The target is small ribosomal subunit protein uS10c, or possibly one domain of it: MKIRLQIKAYDYRLMNQVCDKICSIVTLTNANLKGPVPLPTRRKIYCVLRSPHVNKDAREHFEIKTYKRLIDIQNSSLQTIDSLKQLNLPAGIDLCVNFI

The starting binder is an antibody Fv: VH: EVQLVESGPALVKPTQTLTLTCSFSGFSVSTSGNSISWIRQPPGKALEWLALIELAERFQYITYSSSLKTRLTISKDTSKSQVVLTMTNMDPVDTATYYCARGDGSILQSQGGLDLWGRGTLVTVSS VL: QPVLTQPPSASGTPGQRVTISCSGSSSNIGKNGVSWYQQVPGTAPKLLIYGNNKRPSGVPDRFSGSKSATSASLAISGLQSEDEADYYCAARDESLYFALVFGGGTKLTVL

Here is the predicted structure of the unmutated complex.
């Protein structure tokens, strides 16, 4: 059974931690891993003004980066998928599982 | 009130890409117990399941009908309470009523059925 | 070629008990819960049975389901004229990447 994981994160360090956990699960369940393949990082910048009477130094800029990676798992089992579902992911991680 | 409503074009030319939207209301997308499936039914013929997406925020499973998977893409926009199905390279044999339906999001432990259905939208692919 | 096999038609008279069969395999009905749907012509399907034998709220207890090995059955007791509809069974199939598979449908006629 071949599956594709898409991982989105707002923190590069959390991304690496999750990828390591996924690699461990794949190894323990005797599946084959392909990747991780990094995808383009998306950036959004937000500018917020607090009041019309506040000078330019009170402007706030927020940058949100979304890191994205692909992992393909070959020869996955129901045990592999169940272990991935039970994986305790930190906040700020989004995992999408596709059967291919 | 719990609802599902399909929307999209009623008429599509051959080879075009069909985009269907399922708008849902009256239940939370933050719970892990819900999924949206797409099902089609050609006139006078049997139901055919197309795709499923889990609505859970973090562990979303996506699966497709094996015979149609190269033509299908399913996605969600939880901020708009919408699920979108895209089907490429439409052919007159794809003429059908397309339904979205709610079900159990647990693909591995699914014991539930599709407990809520939209009214369906007829899509005709011209010859 | 539906993966699940149903008889194309069934009939009964008001008050009778009618049974609709659904035949599958070890990868679908043999491992996963069966659901049943009623479709009145011109309307969307409605869930009648899930998890082999469970009824959702609002479905009369004269509808019942059962499963044995790789086959499932829907029974309708006390048949009423409004039960005239198409009936579909469904189950997930592990060999088809957990796709939901439907039977070909059974047209029930109330005589």
């Amino acid at each position: 059974m071949k599956i594709r994981l898409q991982i989105k994160a707002y923190d590069y360090r959390l991304m690496n931690q999750v990828c390591d956990k996924i690699c461990s699960i794949v190894t323990l369940t005797n599946a084959n891993l392909k990747g991780p393949v990094p995808l383009p990082t998306r950036r959004k910048i937000y500018c917020v003004l607090r009041s019309p009477h506040v000078n330019k130094d009170a402007r706030e800029h927020f940058e949100i980066k979304t890191y994205k990676r692909l992992i393909d798992i070959q020869n996955s089992s129901l045990q592999t998928i169940d272990s991935l579902k039970q994986l305790n992911l930190p906040a700020g991680i989004d995992l999408c599982v596709n059967f291919i | 009130e719990v609802q599902l409503v399909e929307s999209g074009p009623a008429l599509v030319k051959p080879t075009q890409t069909l985009t269907l939207t399922c708008s849902f209301s009256g239940f939370s997308v933050s719970t892990s117990g819900n999924s949206i499936s797409w099902i089609r039914q050609p006139p006078g013929k049997a139901l055919e399941w197309l795709a499923l997406i889990e609505l859970a925020e973090r562990f979303q499973y996506i699966t497709y009908s094996s015979s149609l998977k190269t033509r299908l893409t399913i996605s969600k926009d939880t901020s708009k309470s919408q699920v979108v199905l895209t089907m490429t390279n439409m052919d007159p044999v794809d003429t059908a009523t397309y339904y979205c339906a709610r079900g159990d999001g647990s693909i591995l432990q699914s014991q539930g059925g599709l407990d809520l259905w939209g009214r369906g939208t007829l899509v005709t692919v011209s010859s | 070629q539906p993966v699940l096999t149903q008889p194309p038609s069934a009939s009964g008279t008001p008050g009778q008990r009618v049974t609709i069969s659904c035949s599958g395999s070890s990868s679908n009905i043999g491992k996963n819960g069966v659901s049943w749907y009623q479709q009145v012509p011109g309307t969307a399907p409605k869930l009648l049975i899930y998890g082999n034998n469970k009824r959702p709220s609002g479905v009369p207890d004269r509808f019942s389901g059962s499963k044995s090995a790789t086959s499932a059955s829907l029974a309708i007791s006390g048949l009423q004229s409004e039960d005239e509809a198409d009936y579909y069974c469904a189950a997930r199939d592990e060999s088809l990447y957990f796709a939901l598979v439907f039977g070909g449908g059974t047209k029930l006629t109330v005589l």

The site comprises helical residues Leu78, Gln79, Ile81, Asp82, Leu84 and Lys85, a strand from Ile93 to Phe99, and loop residues Met1, Ser76, Ser77 and Leu89 to Gly92. Target residues carry no prefix, while H: and L: mark the binder's heavy and light chains, each numbered sequentially rather than by an antibody scheme.

All structures and binding effects here are computed estimates, and none has been measured. The starting design, which the model cannot place reliably on the target, serves as the current lead until a candidate improves on it.

## Candidate 1

Problem: With H:p.Glu57Asn and H:p.Arg58Trp, does the binder hold the target more tightly or more loosely than the current lead?

Solution: More loosely, by prediction, so both are dropped. These CDR-H2 substitutions remove two charges and add a bulky ring, but neither design docks reliably, so contacts cannot explain the decline.

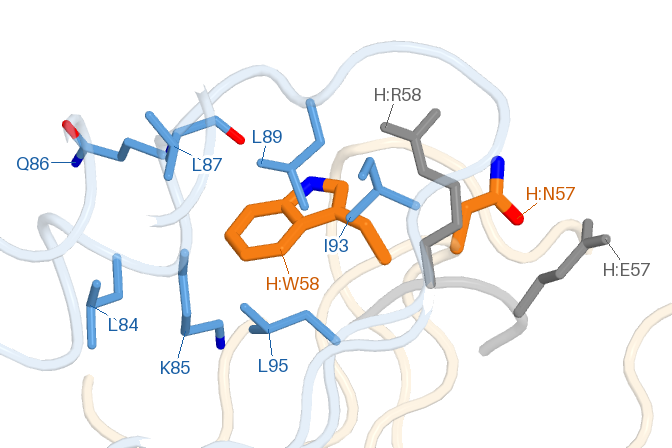
H:p.Arg58Trp and H:p.Glu57Asn near Lys85, Leu89 and Leu95, with old side chains gray, new ones orange and target residues blue. These views use one predicted model apiece and draw its polar contacts as dashes; the text follows the consensus of the predictions, so the two can differ.

## Candidate 2

Problem: Do H:p.Ser106Asp, L:p.Tyr97Arg and L:p.Phe98Leu make a stronger binder or a weaker one?

Solution: Neither; predicted binding is about equivalent. Adding a charge to CDR-H3 and removing two rings from CDR-L3 leaves the placement uncertain. The starting design stays.

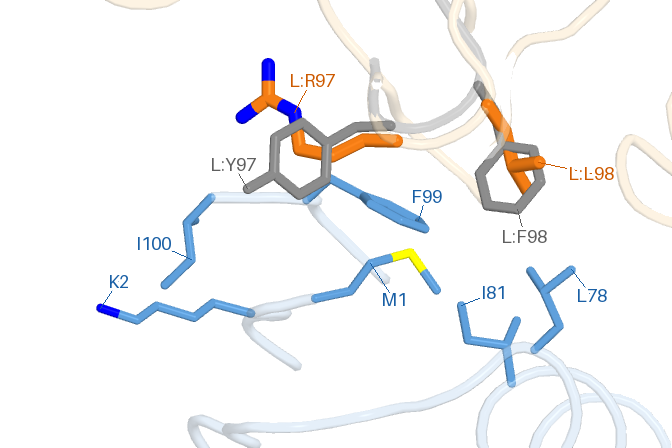
L:p.Tyr97Arg and L:p.Phe98Leu near Met1, Leu78 and Phe99.

## Candidate 3

Problem: Where does a candidate with H:p.Phe59Leu and H:p.Gln60Arg land relative to the current lead?

Solution: Far above it in predicted binding, and it takes over. A defined pose appears, with CDR-H2 along the target's strand. H:Leu59 rests against Leu95. H:Arg60 forms a salt bridge with Asp94, touches Cys96 and makes backbone-to-backbone hydrogen bonds with Leu95 and Val97, as neighbouring strands do in a sheet. The gain belongs to the pair, since neither substitution appears alone.

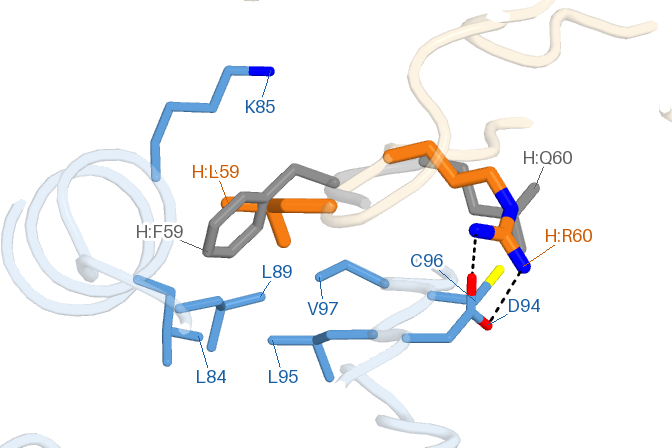
H:p.Phe59Leu and H:p.Gln60Arg beside Asp94, Leu95, Cys96 and Val97.

## Candidate 4

Problem: What does H:p.Gln109Leu do to affinity?

Solution: It raises predicted affinity and is kept. In CDR-H3, glutamine has no lasting contact, whereas leucine lies against Leu78 and Lys85 and hydrogen-bonds to Asp82 through its backbone. A nonpolar side chain probably suits this partly hydrophobic helix face.

The pose also moves. H:Glu54 meets Lys85, and H:Arg58 trades its hydrogen bond to Leu89 for packing against Leu89 and Ala91. The H:Arg60 salt bridge and the contact between H:Ile62 and Cys96 disappear.

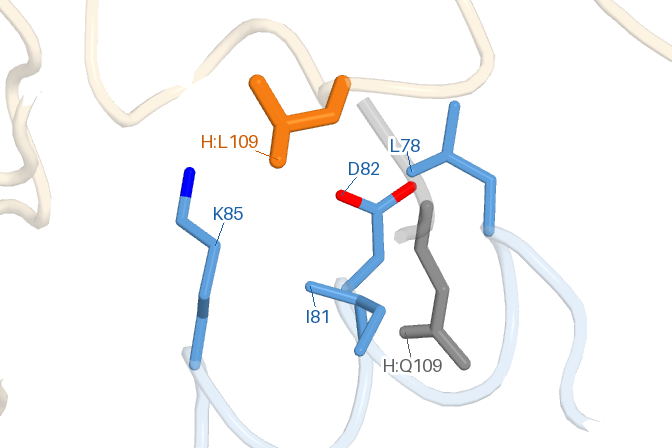
H:p.Gln109Leu among Leu78, Ile81, Asp82 and Lys85, with the old binder laid onto the new pose.

## Candidate 5

Problem: True or false: a candidate with H:p.Arg60Trp, H:p.Tyr61Trp and L:p.Phe98Asn would outperform the current lead.

Solution: False; it is predicted to bind far worse, with no reliable pose. In the current lead, H:Arg60 pairs with the strand, H:Tyr61 covers Ile81, Val97 and Phe99, and L:Phe98 touches Met1, Ser77, Leu78, Ile81 and Phe99. Tryptophans may crowd the strand, and asparagine may cover nonpolar surface poorly, but the effects cannot be separated.

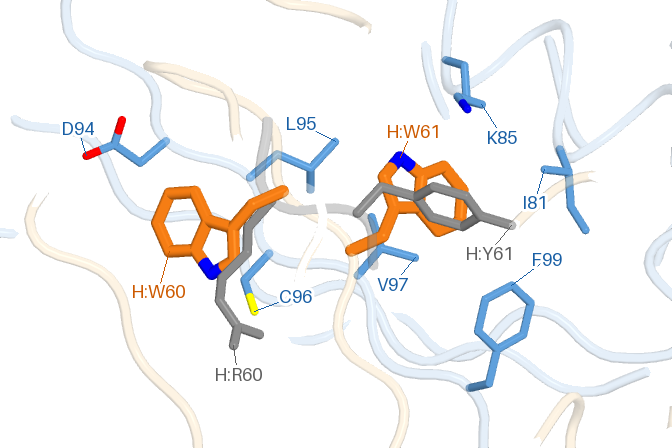
H:p.Tyr61Trp and H:p.Arg60Trp near Ile81, Cys96, Val97 and Phe99.

## Candidate 6

Problem: Would H:p.Arg58Tyr hurt binding?

Solution: No, little effect is predicted, and arginine stays. Tyrosine keeps the Leu89 contact and the backbone pairing with Leu95, although it misses Ala91 and H:Leu59 leaves Lys85. This suggests that the position needs no positive charge.

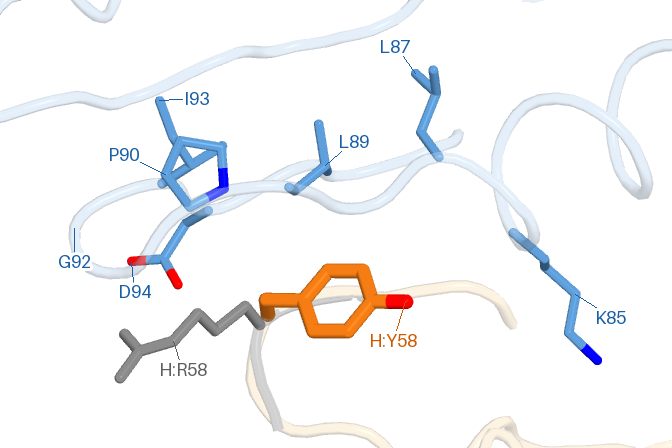
H:p.Arg58Tyr beside Leu89, Pro90 and Ile93.

## Candidate 7

Problem: Does H:p.Tyr61Gln make binding tighter or looser?

Solution: Far looser, the model predicts, and it can no longer place the binder. Tyrosine spans Ile81 on the helix and Val97 and Phe99 on the strand. Flexible, polar glutamine presumably cannot cover that hydrophobic patch as the ring does. This lone substitution marks H:Tyr61 as a likely anchor.

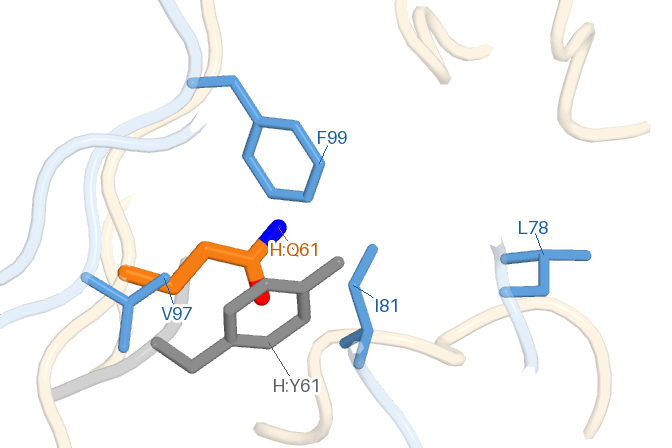
H:p.Tyr61Gln facing Ile81, Val97 and Phe99.

## Candidate 8

Problem: Is a candidate with H:p.Gly33Ser and H:p.Tyr61Gly a stronger binder or a weaker one?

Solution: A much weaker one in the model, without a dependable pose. H:Gly33, in CDR-H1, only grazes Lys85 in the current lead, while glycine at H:61 leaves no side chain for the hydrophobic patch. Given candidate 7, the missing ring is the likelier cause.

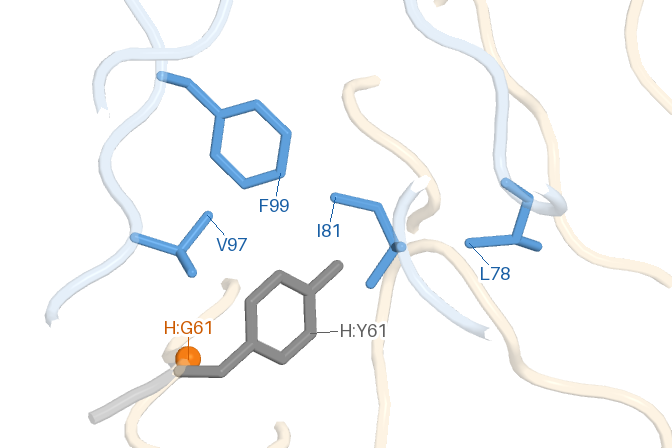
H:p.Tyr61Gly near Ile81, Val97 and Phe99, with the variant laid onto the earlier pose.

## Candidate 9

Problem: Where do H:p.Tyr61Ile, H:p.Ser110Arg and L:p.Asn32Phe put the binder relative to the current lead?

Solution: Far below it in predicted binding, with a shifted pose. H:Ile61 touches Lys85 and Phe99 but misses Ile81 and Val97. H:Arg110 loses serine's hydrogen bonds to Asp82 and merely brushes Leu78. L:Phe32 finds no stable contact where asparagine grazes Leu78. The H:Arg60 salt bridge returns without rescuing the candidate. Hydrophobicity alone may be insufficient at H:61, though the other substitutions cloud that inference.

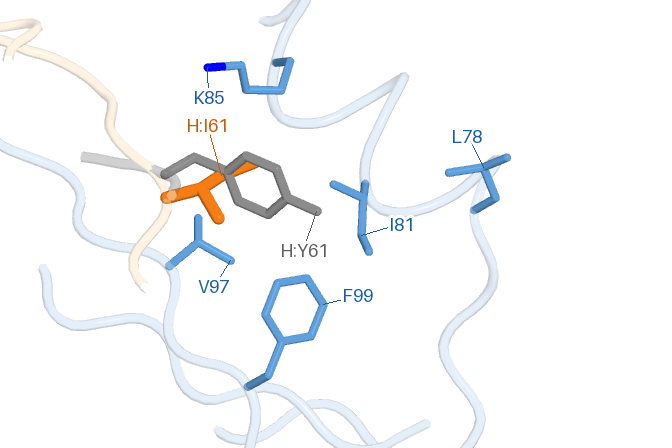
H:p.Tyr61Ile among Ile81, Lys85, Val97 and Phe99.

## Candidate 10

Problem: What do H:p.Arg58Lys, L:p.Arg92Pro and L:p.Phe98Leu do to affinity?

Solution: They reduce predicted affinity and are discarded. H:Lys58 keeps its Leu89 and Leu95 contacts and adds a hydrogen bond to the Leu89 backbone, but loses Ala91. L:Pro92 still touches Leu78, while the smaller L:Leu98 gives up Ser77 and Ile81. Reduced coverage or a stiffer CDR-L3 could be responsible.

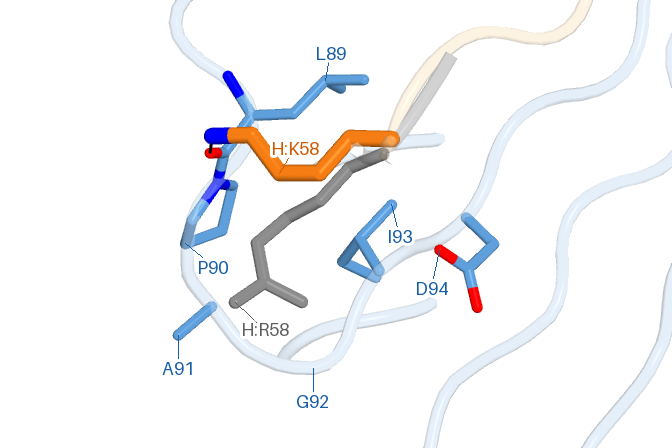
H:p.Arg58Lys beside Leu89, Pro90 and Ala91.

## Candidate 11

Problem: True or false: H:p.Arg60Asp would improve on the current lead.

Solution: False; predicted binding falls sharply and the pose becomes uncertain. Arginine touches Cys96 and pairs its backbone with Leu95 and Val97. Aspartate has the same backbone atoms, but it is short, generally disfavors strands and may be repelled by Asp94. Backbone bonding can evidently depend on the side chain.

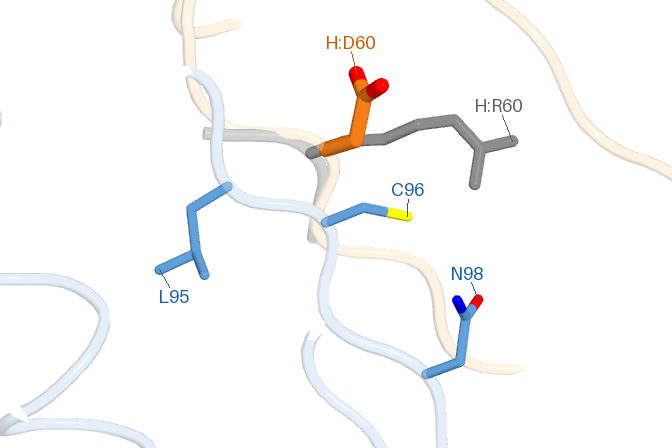
H:p.Arg60Asp near Leu95, Cys96 and Asn98.

## Candidate 12

Problem: Would H:p.Leu59Phe and H:p.Leu108Thr hurt binding?

Solution: No, they are predicted to help, and both are kept. The restored H:Phe59 adds Leu84 and Val97 to leucine's contacts with Lys85 and Leu95. H:Thr108 touches Asp82 just as leucine does, and L:Phe98 slips off Ile81. Fuller packing between helix and strand plausibly explains the gain, though threonine may contribute. In hindsight, H:Arg60 looks like the more useful half of candidate 3.

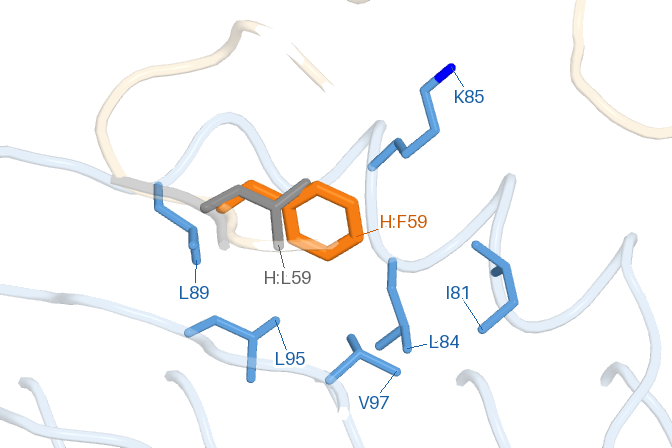
H:p.Leu59Phe among Leu84, Lys85, Leu95 and Val97.

## Candidate 13

Problem: Do H:p.Gly33Asp and H:p.Phe59Leu tighten or loosen binding?

Solution: They loosen it greatly, according to the model, and the pose changes. H:Asp33 loses glycine's backbone hydrogen bond to Lys85. H:Leu59 gains Leu89 but releases Leu84 and Val97. H:Glu54 also loses its packing against Lys85, and H:Arg58 leaves Pro90 and Ala91. The result fits a preference for phenylalanine at H:59, but aspartate may share the blame.

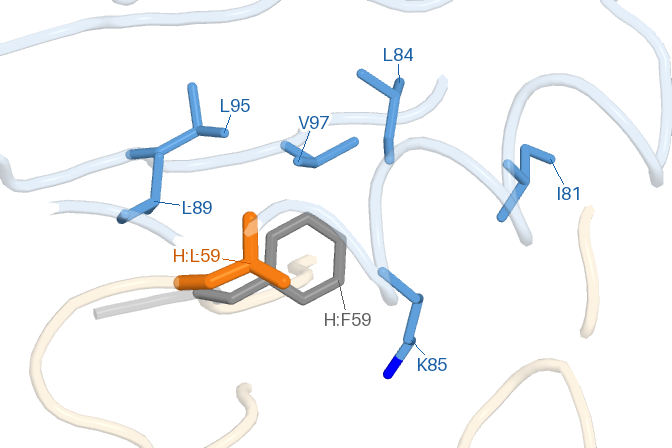
H:p.Phe59Leu among Leu84, Lys85, Leu89, Leu95 and Val97.

## Candidate 14

Problem: Does H:p.Glu54Asp make a stronger binder or a weaker one?

Solution: Neither, by prediction, so glutamate stays. The shorter acid in CDR-H2 keeps the salt bridge with Lys85 but loses the packing against it. Elsewhere, H:Ser110 reaches Gln79 and L:Phe98 regains Ile81. Side-chain length seems to matter little while the charge pair survives.

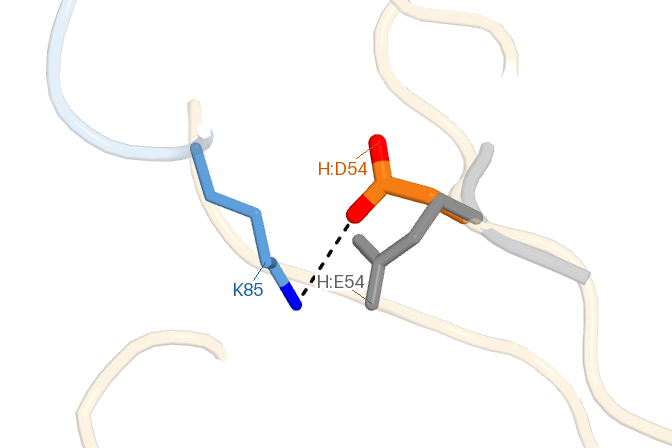
H:p.Glu54Asp beside Lys85.

## Candidate 15

Problem: Where does a candidate with L:p.Asn32Tyr, L:p.Arg92Tyr and L:p.Tyr97Gln land?

Solution: Above the current lead in predicted binding, and it takes over. In CDR-L1, L:Tyr32 turns a glancing contact with Leu78 into close packing and a hydrogen bond to that residue's backbone. L:Tyr92 keeps the Leu78 contact, and L:Gln97 keeps Met1 and Phe99. H:Leu109 gains Ile81, and H:Ser110 gains Gln79. Better enclosure of Leu78 is a reasonable explanation, but no single substitution can claim the credit.

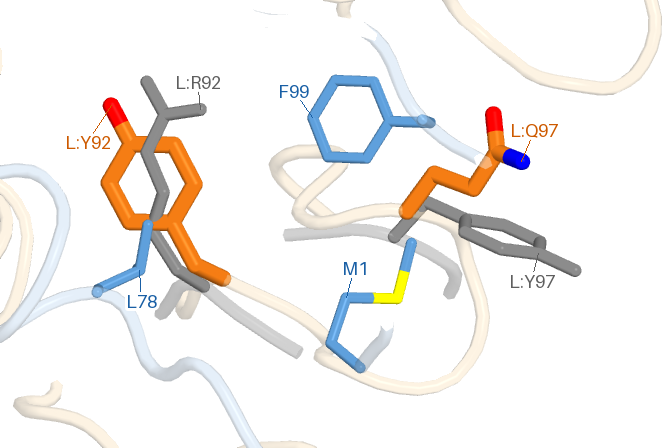
L:p.Tyr97Gln and L:p.Arg92Tyr near Met1, Leu78 and Phe99.

## Candidate 16

Problem: What do H:p.Thr31Ile and H:p.Ser110Gly do to affinity?

Solution: They leave predicted affinity about the same and are not kept. Neither residue at H:31 engages the target. H:Gly110 loses the Gln79 contact and the hydrogen bonds to Asp82, and only skims Leu78, while H:Leu109 settles against Asp82. Those bonds may be worth little, perhaps because water can replace them.

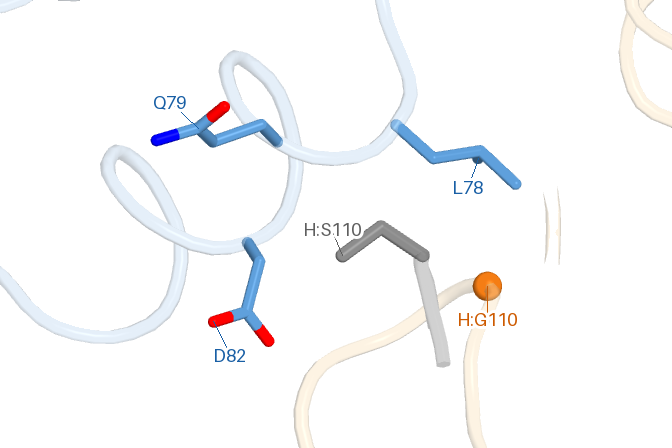
H:p.Ser110Gly near Leu78, Gln79 and Asp82.

## Candidate 17

Problem: True or false: H:p.Thr108Arg with H:p.Leu109Phe would outperform the current lead.

Solution: False; a tie is predicted, so nothing changes. H:Arg108 touches Asp82 as threonine does, without forming a salt bridge. H:Phe109 keeps leucine's contacts with Leu78, Ile81 and Asp82 and adds Lys85. Leucine apparently covers this helix face well enough.

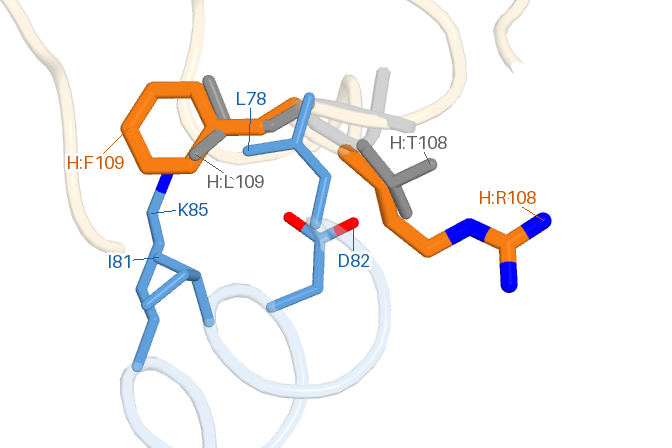
H:p.Leu109Phe and H:p.Thr108Arg along Leu78, Ile81, Asp82 and Lys85.

## Candidate 18

Problem: Would H:p.Gly33Leu and L:p.Phe98Tyr hurt binding?

Solution: No, the model expects no real effect, and neither is adopted. H:Leu33 preserves the backbone bond to Lys85. L:Tyr98 retains the ring's contacts and adds hydrogen bonds with Ser76 and Ser77, while L:Glu94 bonds to the Met1 backbone. The cost of stripping water from these polar groups may cancel the benefit.

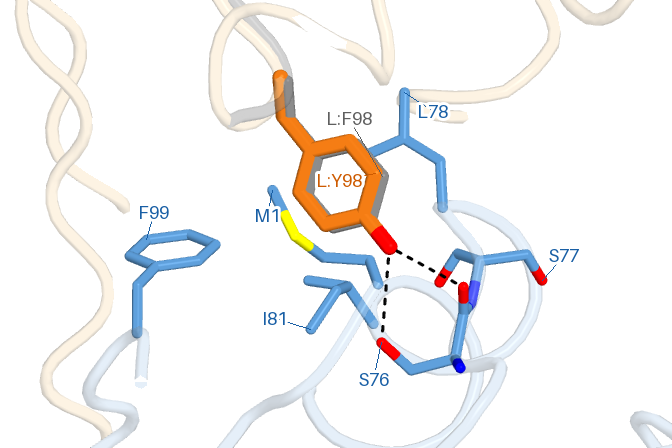
L:p.Phe98Tyr among Met1, Ser76, Ser77, Leu78 and Phe99.

## The resulting design

The best design overall is candidate 15: VH: EVQLVESGPALVKPTQTLTLTCSFSGFSVSTSGNSISWIRQPPGKALEWLALIELAERFRYITYSSSLKTRLTISKDTSKSQVVLTMTNMDPVDTATYYCARGDGSITLSQGGLDLWGRGTLVTVSS VL: QPVLTQPPSASGTPGQRVTISCSGSSSNIGKYGVSWYQQVPGTAPKLLIYGNNKRPSGVPDRFSGSKSATSASLAISGLQSEDEADYYCAAYDESLQFALVFGGGTKLTVL

It carries H:p.Gln60Arg, H:p.Leu108Thr, H:p.Gln109Leu, L:p.Asn32Tyr, L:p.Arg92Tyr and L:p.Tyr97Gln, with H:Phe59 restored. It is predicted to bind far better than the starting design, through a confidently modelled interface.

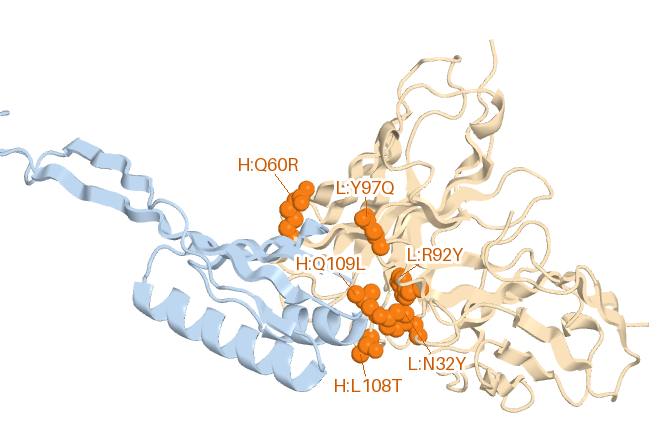
The whole final complex, with the target pale blue, the binder pale orange and side chains that differ from the start as orange spheres.

## What this target wants

The predictions favor a CDR-H2 that pairs its backbone with Leu95 and Val97, with arginine at H:60. On either side, they favor rings between helix and strand: H:Phe59 against Leu84, Lys85, Leu95 and Val97, and H:Tyr61 against Ile81, Val97 and Phe99. Either acid at H:54 can pair with Lys85, and H:58 accepts arginine or tyrosine against Leu89.

Along the helix, they favor a hydrophobic side chain at H:109, leucine or phenylalanine. The light chain does best with tyrosines at L:32 and L:92 around Leu78, tested together with L:Gln97, and an aromatic ring at L:98 over Met1, Leu78 and Phe99.

The predictions argue most clearly against aspartate at H:60 and glutamine at H:61. Every other replacement of H:Tyr61 also fares badly, as does H:Asp33 with H:Leu59, though only in combinations. Extra hydrogen bonds at the rim bring no evident predicted gain, so the strand pairing and hydrophobic coverage come first.